# Learning a Binder for the Acetylase RimI, One Mutation at a Time

The target is the ribosomal protein S18 acetylase RimI, from Bacillaceae.

Target sequence: MKKEVNEVQEINTSVLPFSIRELLAYAISVNKIDAEYELYKQLENRKLYGYKQNEKFIGCIGIELTEQQGCEIKQIAVSPFERGAGIGKRMINFIMLKHSLSLISAETDQDAVSFYKRIGFCVTSIGEKYPGVERFWCECLITEKVK

Starting binder, the first baseline: SELYYVLYQTSEETVNDFFAELRDVPEERRIAAVVAFLRERRRRYFGEDAFADYAYSAGGYGTDEFAAELYENYERGGRFDADAEFADVRRLAQ

The two are predicted to dock like this:
Amino acid sequence: MKKEVNEVQEINTSVLPFSIRELLAYAISVNKIDAEYELYKQLENRKLYGYKQNEKFIGCIGIELTEQQGCEIKQIAVSPFERGAGIGKRMINFIMLKHSLSLISAETDQDAVSFYKRIGFCVTSIGEKYPGVERFWCECLITEKVK
Amino acid sequence: SELYYVLYQTSEETVNDFFAELRDVPEERRIAAVVAFLRERRRRYFGEDAFADYAYSAGGYGTDEFAAELYENYERGGRFDADAEFADVRRLAQ
């Protein structure tokens, strides 16, 4: 019997759990949290997951499923004191398997791009959103049975 | 964004001194200057682990979006006011 990863749960309750709200506050503007959560509740292609440890959510990942078994990461956050333990990578691995993904992508900035590089994403500059401030498209192809 | 907490730990005087000096930066480079300021303040707050194994926002909202919003709010108000800027963060705990 395969153990269920009891540390990652889909979040789709009518009331957003407070610890998930705190995590989303790291990833988006506080005043946009409720609107974003409604998208996760209303849209079949939007999924929000929480990473639970010791009965508390310490990470979250929100995705938008796309065509051809792809997805875009819309939000990812780990509590500051829990960073550096691979929780972000574990959440990405979870959604990759859960949804049988062929492609995971994300748009990000200079501060987060090294996280994506470290976990194996290919990174491409998509130009400057503001002069002197670069944005990046990060992709990970998950078609490798070639190992 | 965690940058709310970083700025909350940064004195109002330091933030307003930075924005006063920003007037000497050509306007097209000001958001990049705010980004650089926020990165340095984050490093002071978190120390040498500021960017090690960092996992945060994807999908468009990052330090650059926060910097642009902070700059726009400063331009409208002419100064940084921590109580006004972080009212929403404080309400989150209620």

Structures and outcomes alike are computed, not measured: what each mutation does is inferred from how favorably a structure prediction model rates the interface.

## 1. Positions 5 and 64

What happens if the binder takes Y to R at position 5, in its first helix, and D to E at position 64, in its fourth? The pair scores below the baseline, which stays as it was. In the baseline, Y5 rests against the target's Y26. D64 forms a salt bridge with the target's R135 and touches Y130 and V133, though it also sits near D109, a like charge. With both mutations the model no longer settles on a reliable placement, so there are no new contacts to compare. One change removes an aromatic ring and the other lengthens an acid, and this step cannot say which matters.

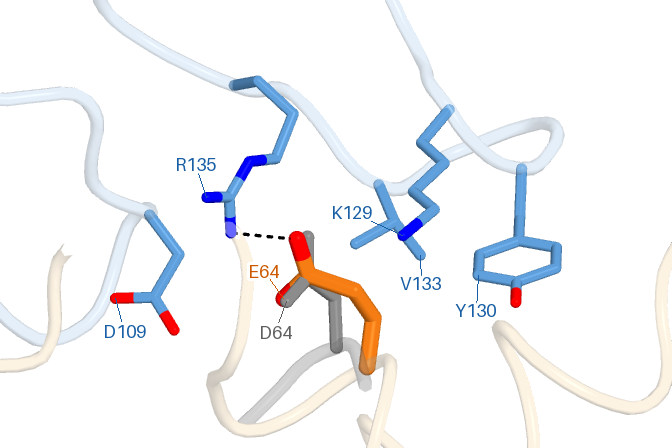
D64E, with the old side chain in gray, the new one in orange, and the target's D109, K129, Y130, V133 and R135 in blue. Dashes in these pictures mark polar contacts in a single prediction; only those that persist from model to model count as bonds in the text.

## 2. Positions 53 and 60

Two loop residues come next: D to N at position 53 and G to D at position 60. Does the interface notice? It scores level with the baseline, and neither mutation is kept. D53 starts with a salt bridge to the target's R118 and a contact with G84; N53, having no charge, only grazes R118. G60 loses its backbone hydrogen bond to the target's R135, and D60 makes just slight contact with E107 and R135. Elsewhere F46 and F51 let go of the target's P80 and D111, while the backbone of D64 gains a hydrogen bond to D109. The losses look larger than the gain, so the contacts alone do not explain the level result.

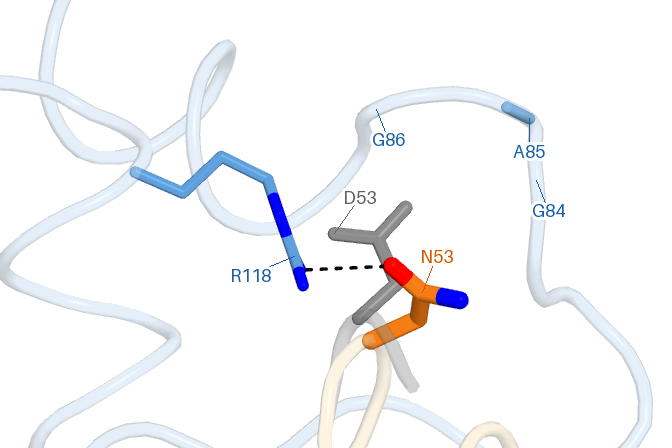
D53N beside the target's G84, A85, G86 and R118.

## 3. Position 5 alone

Suppose Y to R at position 5 is made by itself. How much does that ring in the first helix count for? Alone, the mutation scores level with the baseline, and Y5 stays. R5 finds no lasting partner on the target, so the contact with Y26 is gone. The backbone pairing between S1 and the target's A25 also disappears, as does F46's contact with P80, while Y61 picks up A27. The ring therefore seems dispensable on its own, perhaps because other contacts hold the pose. That turns suspicion for the first step toward position 64, without settling it.

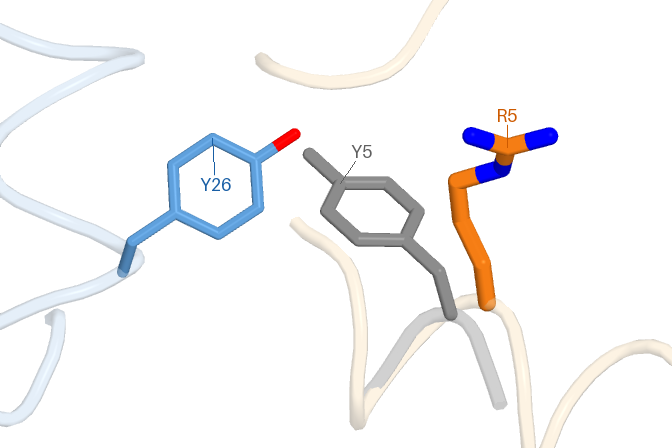
Y5R beside the target's Y26.

## 4. Positions 28, 31, 52 and 58

Now four mutations arrive together: E to S at position 28 and I to N at position 31, both in the third helix, with A to L at positions 52 and 58 in loops. What does the group do? It scores far below the baseline, and none of it is carried forward. Before the change, I31 lies against the target's Y130 and A58 against I73, while E28 and A52 make only slight contact with P131 and R118. Afterward there is no dependable placement to read. One plausible contributor is N31, since a polar side chain is a poor replacement for a greasy one beside an aromatic ring. Still, the four are never separated.

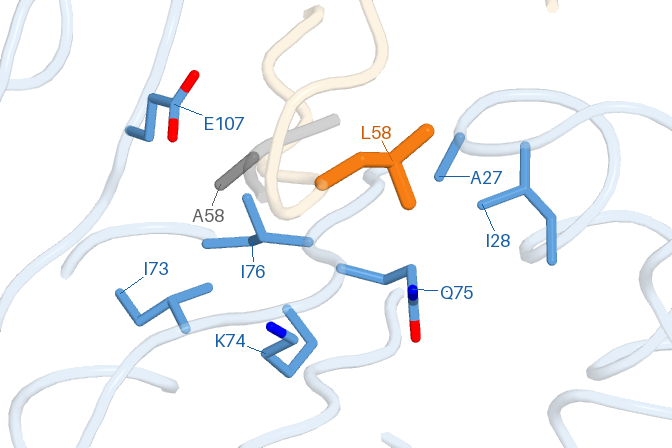
A58L, with the variant laid onto the earlier design's pose, beside the target's A27, I28, I73, K74, Q75, I76 and E107.

## 5. Position 64 alone

Can one extra carbon matter? Here D to E at position 64 is the only mutation, so the charge is unchanged and only the length differs. It scores below the baseline, and D64 is retained. Curiously, E64 keeps the salt bridge with the target's R135, still touches Y130 and V133, and remains near the like-charged D109. The one listed loss is next door, where G60's backbone no longer bonds to R135. The longer side chain may fit less comfortably here, but the contacts show little of the cost.

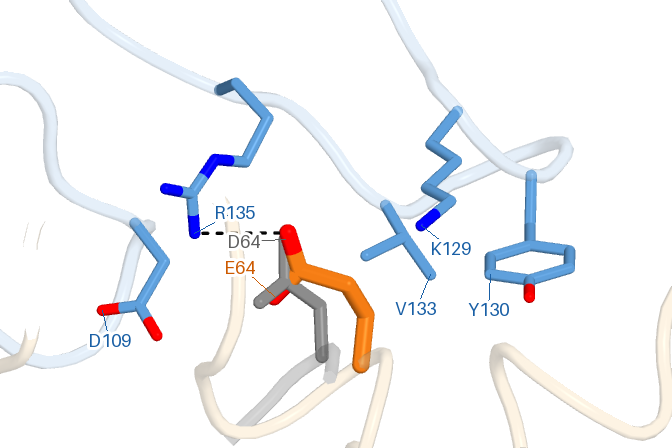
D64E, as a single mutation, beside the target's D109, K129, Y130, V133 and R135.

## 6. Positions 28 and 59

What if two larger hydrophobic side chains are introduced, E to M at position 28 in the third helix and G to L at position 59 in a loop? The pair scores below the baseline, which is left unchanged. G59 begins with a backbone-to-backbone hydrogen bond to the target's E107, while E28 only brushes P131. With both mutations the predicted placement becomes unreliable. Leucine puts bulk where glycine has no side chain at all, which may disturb that close backbone pairing. Because M28 came along too, the blame cannot be assigned firmly.

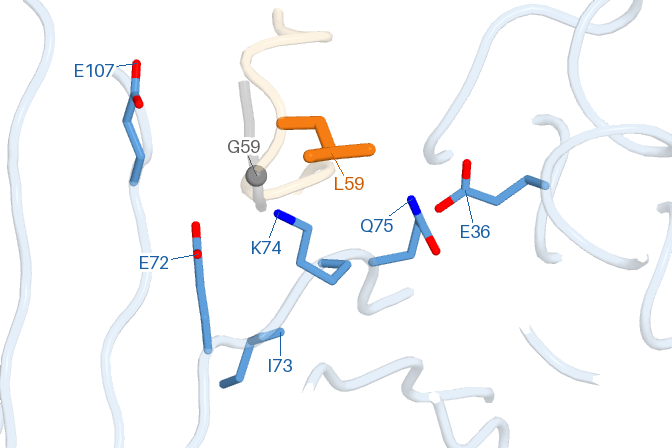
G59L beside the target's E36, E72, I73, K74, Q75 and E107.

## 7. Positions 53, 57, 65 and 69

Consider four trims: D to S at position 53, S to A at position 57, E to D at position 65 and E to A at position 69. How much can be shaved away? The set scores level with the baseline, and the original residues remain. S53 gives up the salt bridge with the target's R118 and leans on R83 instead. A57 still makes only light contacts, though with more residues, and A69 loses a faint touch on S29 and K32. Meanwhile D65 keeps its salt bridge with K129 and adds one with R135, plus a hydrogen bond to Y130. These gains and losses may roughly cancel.

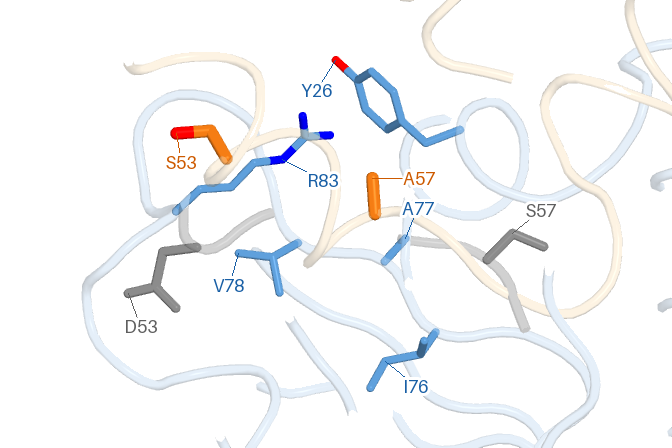
S57A and D53S, with the old binder laid onto the new pose, beside the target's Y26, I76, A77, V78 and R83.

## 8. Positions 42, 52, 56 and 93

Four more mutations come as a group: R to K at position 42 in the third helix, A to D at position 52 in a loop, Y to H at position 56 in the strand, and A to I at position 93 in the last helix. Where does this leave the design? It scores above the baseline, and all four are carried forward. K42 preserves the salt bridge with the target's D111. D52 turns a slight touch on R118 into a salt bridge, a natural match of opposite charges and perhaps part of the gain. H56 leaves A112 for light contact with I76 and T108, and I93 has no steady partner yet. Nearby, L92 now reaches V30. No single mutation can claim the result.

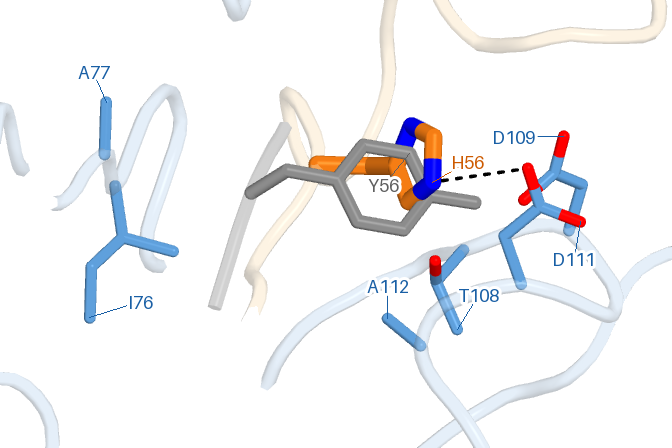
Y56H beside the target's I76, A77, T108, D109, D111 and A112.

## 9. Position 64 in the new baseline

Does the new background change the answer for D to E at position 64? The mutation scores far below the baseline this time, and D64 stays. Again the salt bridge with the target's R135 survives, as does contact with Y130. What goes missing is the backbone hydrogen bond from position 64 to D109, along with G60's to R135 and D53's to the backbone of A85. The longer acid may be hard to accommodate without shifting its surroundings, an inference that suits both solo tests.

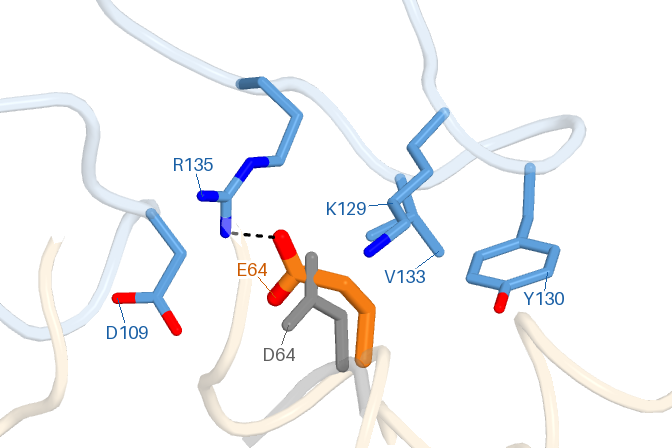
D64E in the updated design, beside the target's D109, K129, Y130, V133 and R135.

## 10. Positions 51 and 61

How much do two aromatic loop residues contribute? F to L at position 51 removes a ring, and Y to F at position 61 removes only a hydroxyl. Together they score below the baseline, so neither is adopted. F51 had been in contact with the target's D111; L51 finds nothing steady. Y61 had lain against I28 and S29, but F61 makes only faint contact with A27 and S29. D52 also loses its salt bridge with R118, and D64 its backbone bond to D109. The smaller, non-aromatic L51 may be one cause, though the pair leaves that open.

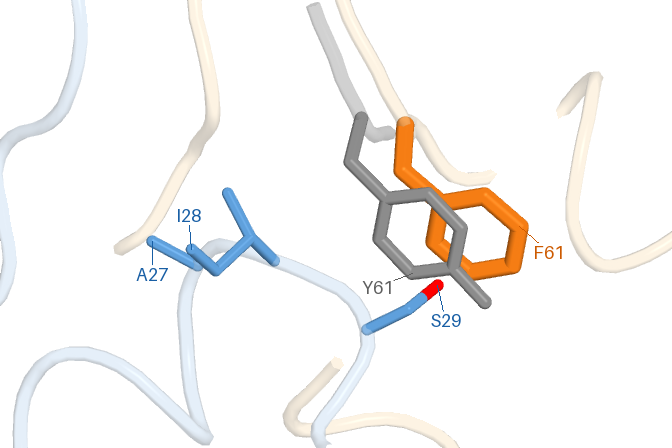
Y61F beside the target's A27, I28 and S29.

## 11. Positions 2, 32, 64 and 69

Take E to L at position 2, A to M at position 32, D to E at position 64 and E to N at position 69. Can the interface absorb all four? They score far below the baseline, and all are dropped. E2 normally pairs with the target's R83 and touches Y26, A32 rests on G132, and D64 bridges to R135; E69 has no steady contact to lose. The variant has no trustworthy placement. Leucine cannot replace E2's charge, which may hurt, but D64E already scores poorly alone, so the shares of the others remain unknown.

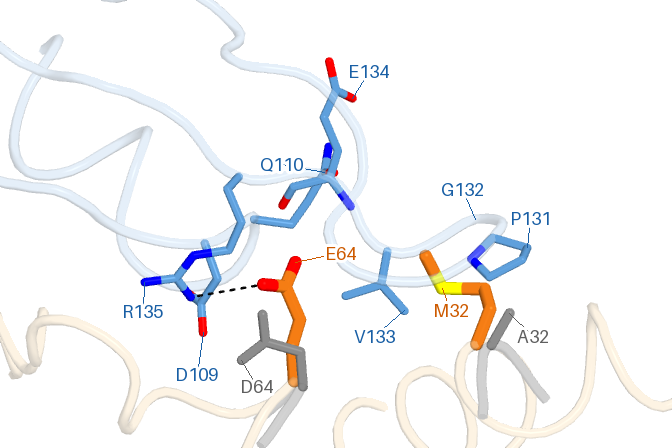
D64E and A32M beside the target's D109, Q110, P131, G132, V133, E134 and R135.

## 12. Position 29

What does a long, charged side chain in the third helix do when it hardly meets the target? R to A at position 29 tests this, and it scores above the baseline, so A29 is carried forward. R29 had made only glancing contact with the target's P131 and G132, and A29 makes none. The only listed gain is D64 touching D109. Removing a loosely placed side chain may cost little, but the contacts do not really explain an improvement.

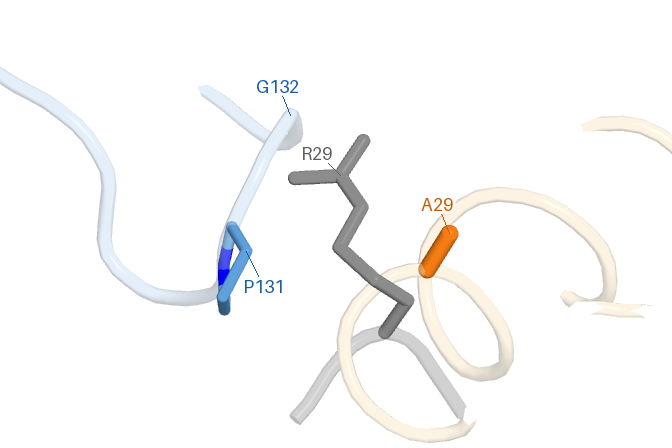
R29A beside the target's P131 and G132.

## 13. Positions 29 and 54

Next, A goes back to R at position 29, and Y to P is made at position 54, in the loop just before the strand. Which way does the design move? It scores above the baseline, and both mutations are kept. R29 again has no steady partner. Y54 had only grazed the target's R83 and F115, whereas P54 sits against I76 and F115, and its backbone pairs with that of V78. Around it, A50's backbone bonds to R83, D53 reaches V78 and A55 reaches Y26. A compact, nonpolar residue seems to suit this spot, though R29 changed at the same time.

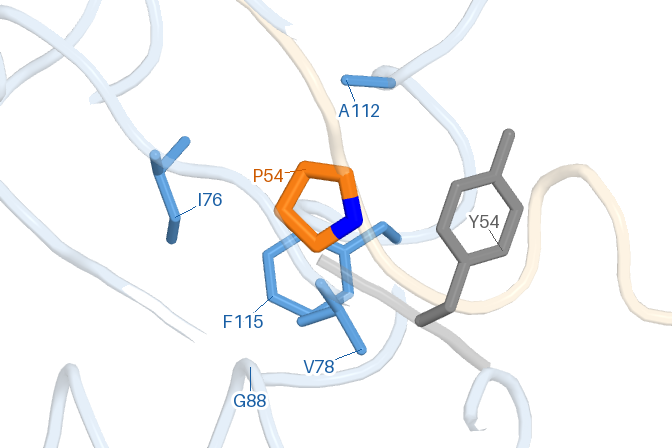
Y54P, with the old binder laid onto the new pose, beside the target's I76, V78, G88, A112 and F115.

## 14. Positions 55 and 89

Could two nonpolar positions use more side chain? A to V at position 55, in the strand, and V to Y at position 89, in the last helix, put that to the test. The pair scores above the baseline and becomes part of it. V55 keeps the target's Y26 and A77 and adds A27 and R83. Y89 still touches V30, now also meets A25, and its side chain hydrogen bonds to A25's backbone. R90 gains a salt bridge with E22, and I93, idle until now, finds R21. Added size in a nonpolar area is a reasonable explanation, shared between the two.

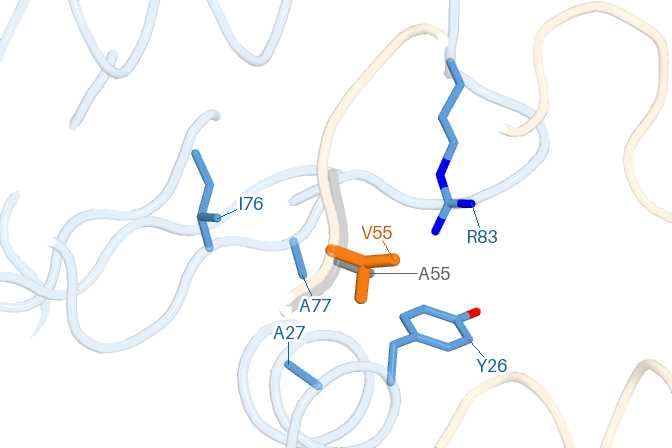
A55V beside the target's Y26, A27, I76, A77 and R83.

## 15. Positions 39 and 68

What if a charge gives way to grease? R to L at position 39, in the third helix, does exactly that, while A to V at position 68, in the fourth, adds modest bulk. Together they score far below the baseline, and neither is accepted. L39 still touches the target's Q110 and D111, but the salt bridge with D111 is gone. V68 stays against Y130, as A68 did. Y45, S57 and D64 lose contact with F81, A27 and Y130. Leaving D111 without R39's positive charge is a likely cost, though V68 may share the blame.

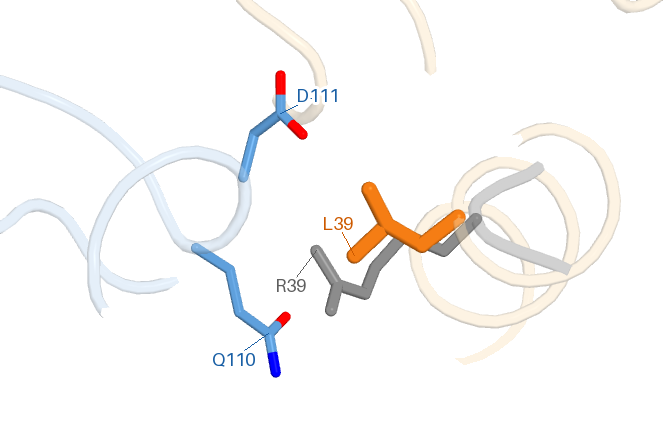
R39L beside the target's Q110 and D111.

## The design that remains

The baseline after step 14 is the overall best, and it scores far above the starting design. It carries R42K, A52D, Y54P, A55V, Y56H, V89Y and A93I, with R29 restored.

Final binder: SELYYVLYQTSEETVNDFFAELRDVPEERRIAAVVAFLRERKRRYFGEDAFDDPVHSAGGYGTDEFAAELYENYERGGRFDADAEFADYRRLIQ

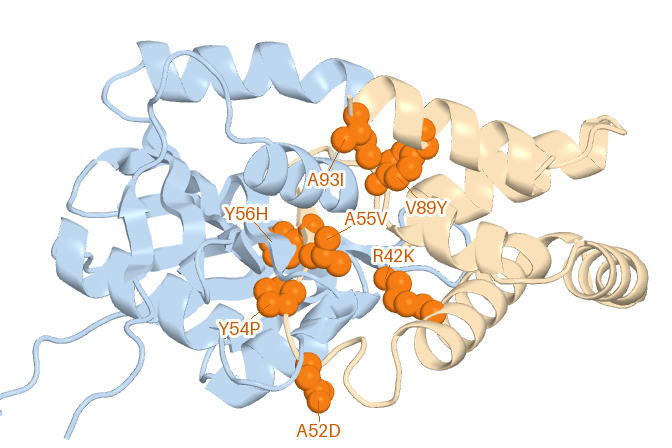
The whole final complex, with the target in pale blue, the binder in pale orange, and the side chains that differ from the start as orange spheres.

## What this target wants from a binder

The predictions favor matching charge to charge. The target's D111 calls for positive side chains, supplied by R39 and K42, and its R83, K129 and R135 are met by E2, E65 and D64. Length matters too: at position 64, aspartate is favored over glutamate, which scores lower both times it is tested alone.

Around the target's Y26, A27 and V30, the predictions favor nonpolar and aromatic side chains of some size, such as V55, Y89 and I93. Beside Y130, I31 and A68 fit, and a polar residue at 31 is a doubtful choice. P54 suits the ground near I76 and F115, where backbone pairing with the target's strand also helps hold the modelled pose. These preferences rest mostly on grouped mutations, so they are leads, not proofs.

Some positions look forgiving. Y5 can become arginine without a predicted loss, position 53 tolerates change within level-scoring groups, and position 29 appears in improved designs as either alanine or arginine. What to avoid, with varying certainty, is lengthening D64, stripping the charge from R39, and crowding the glycine at 59.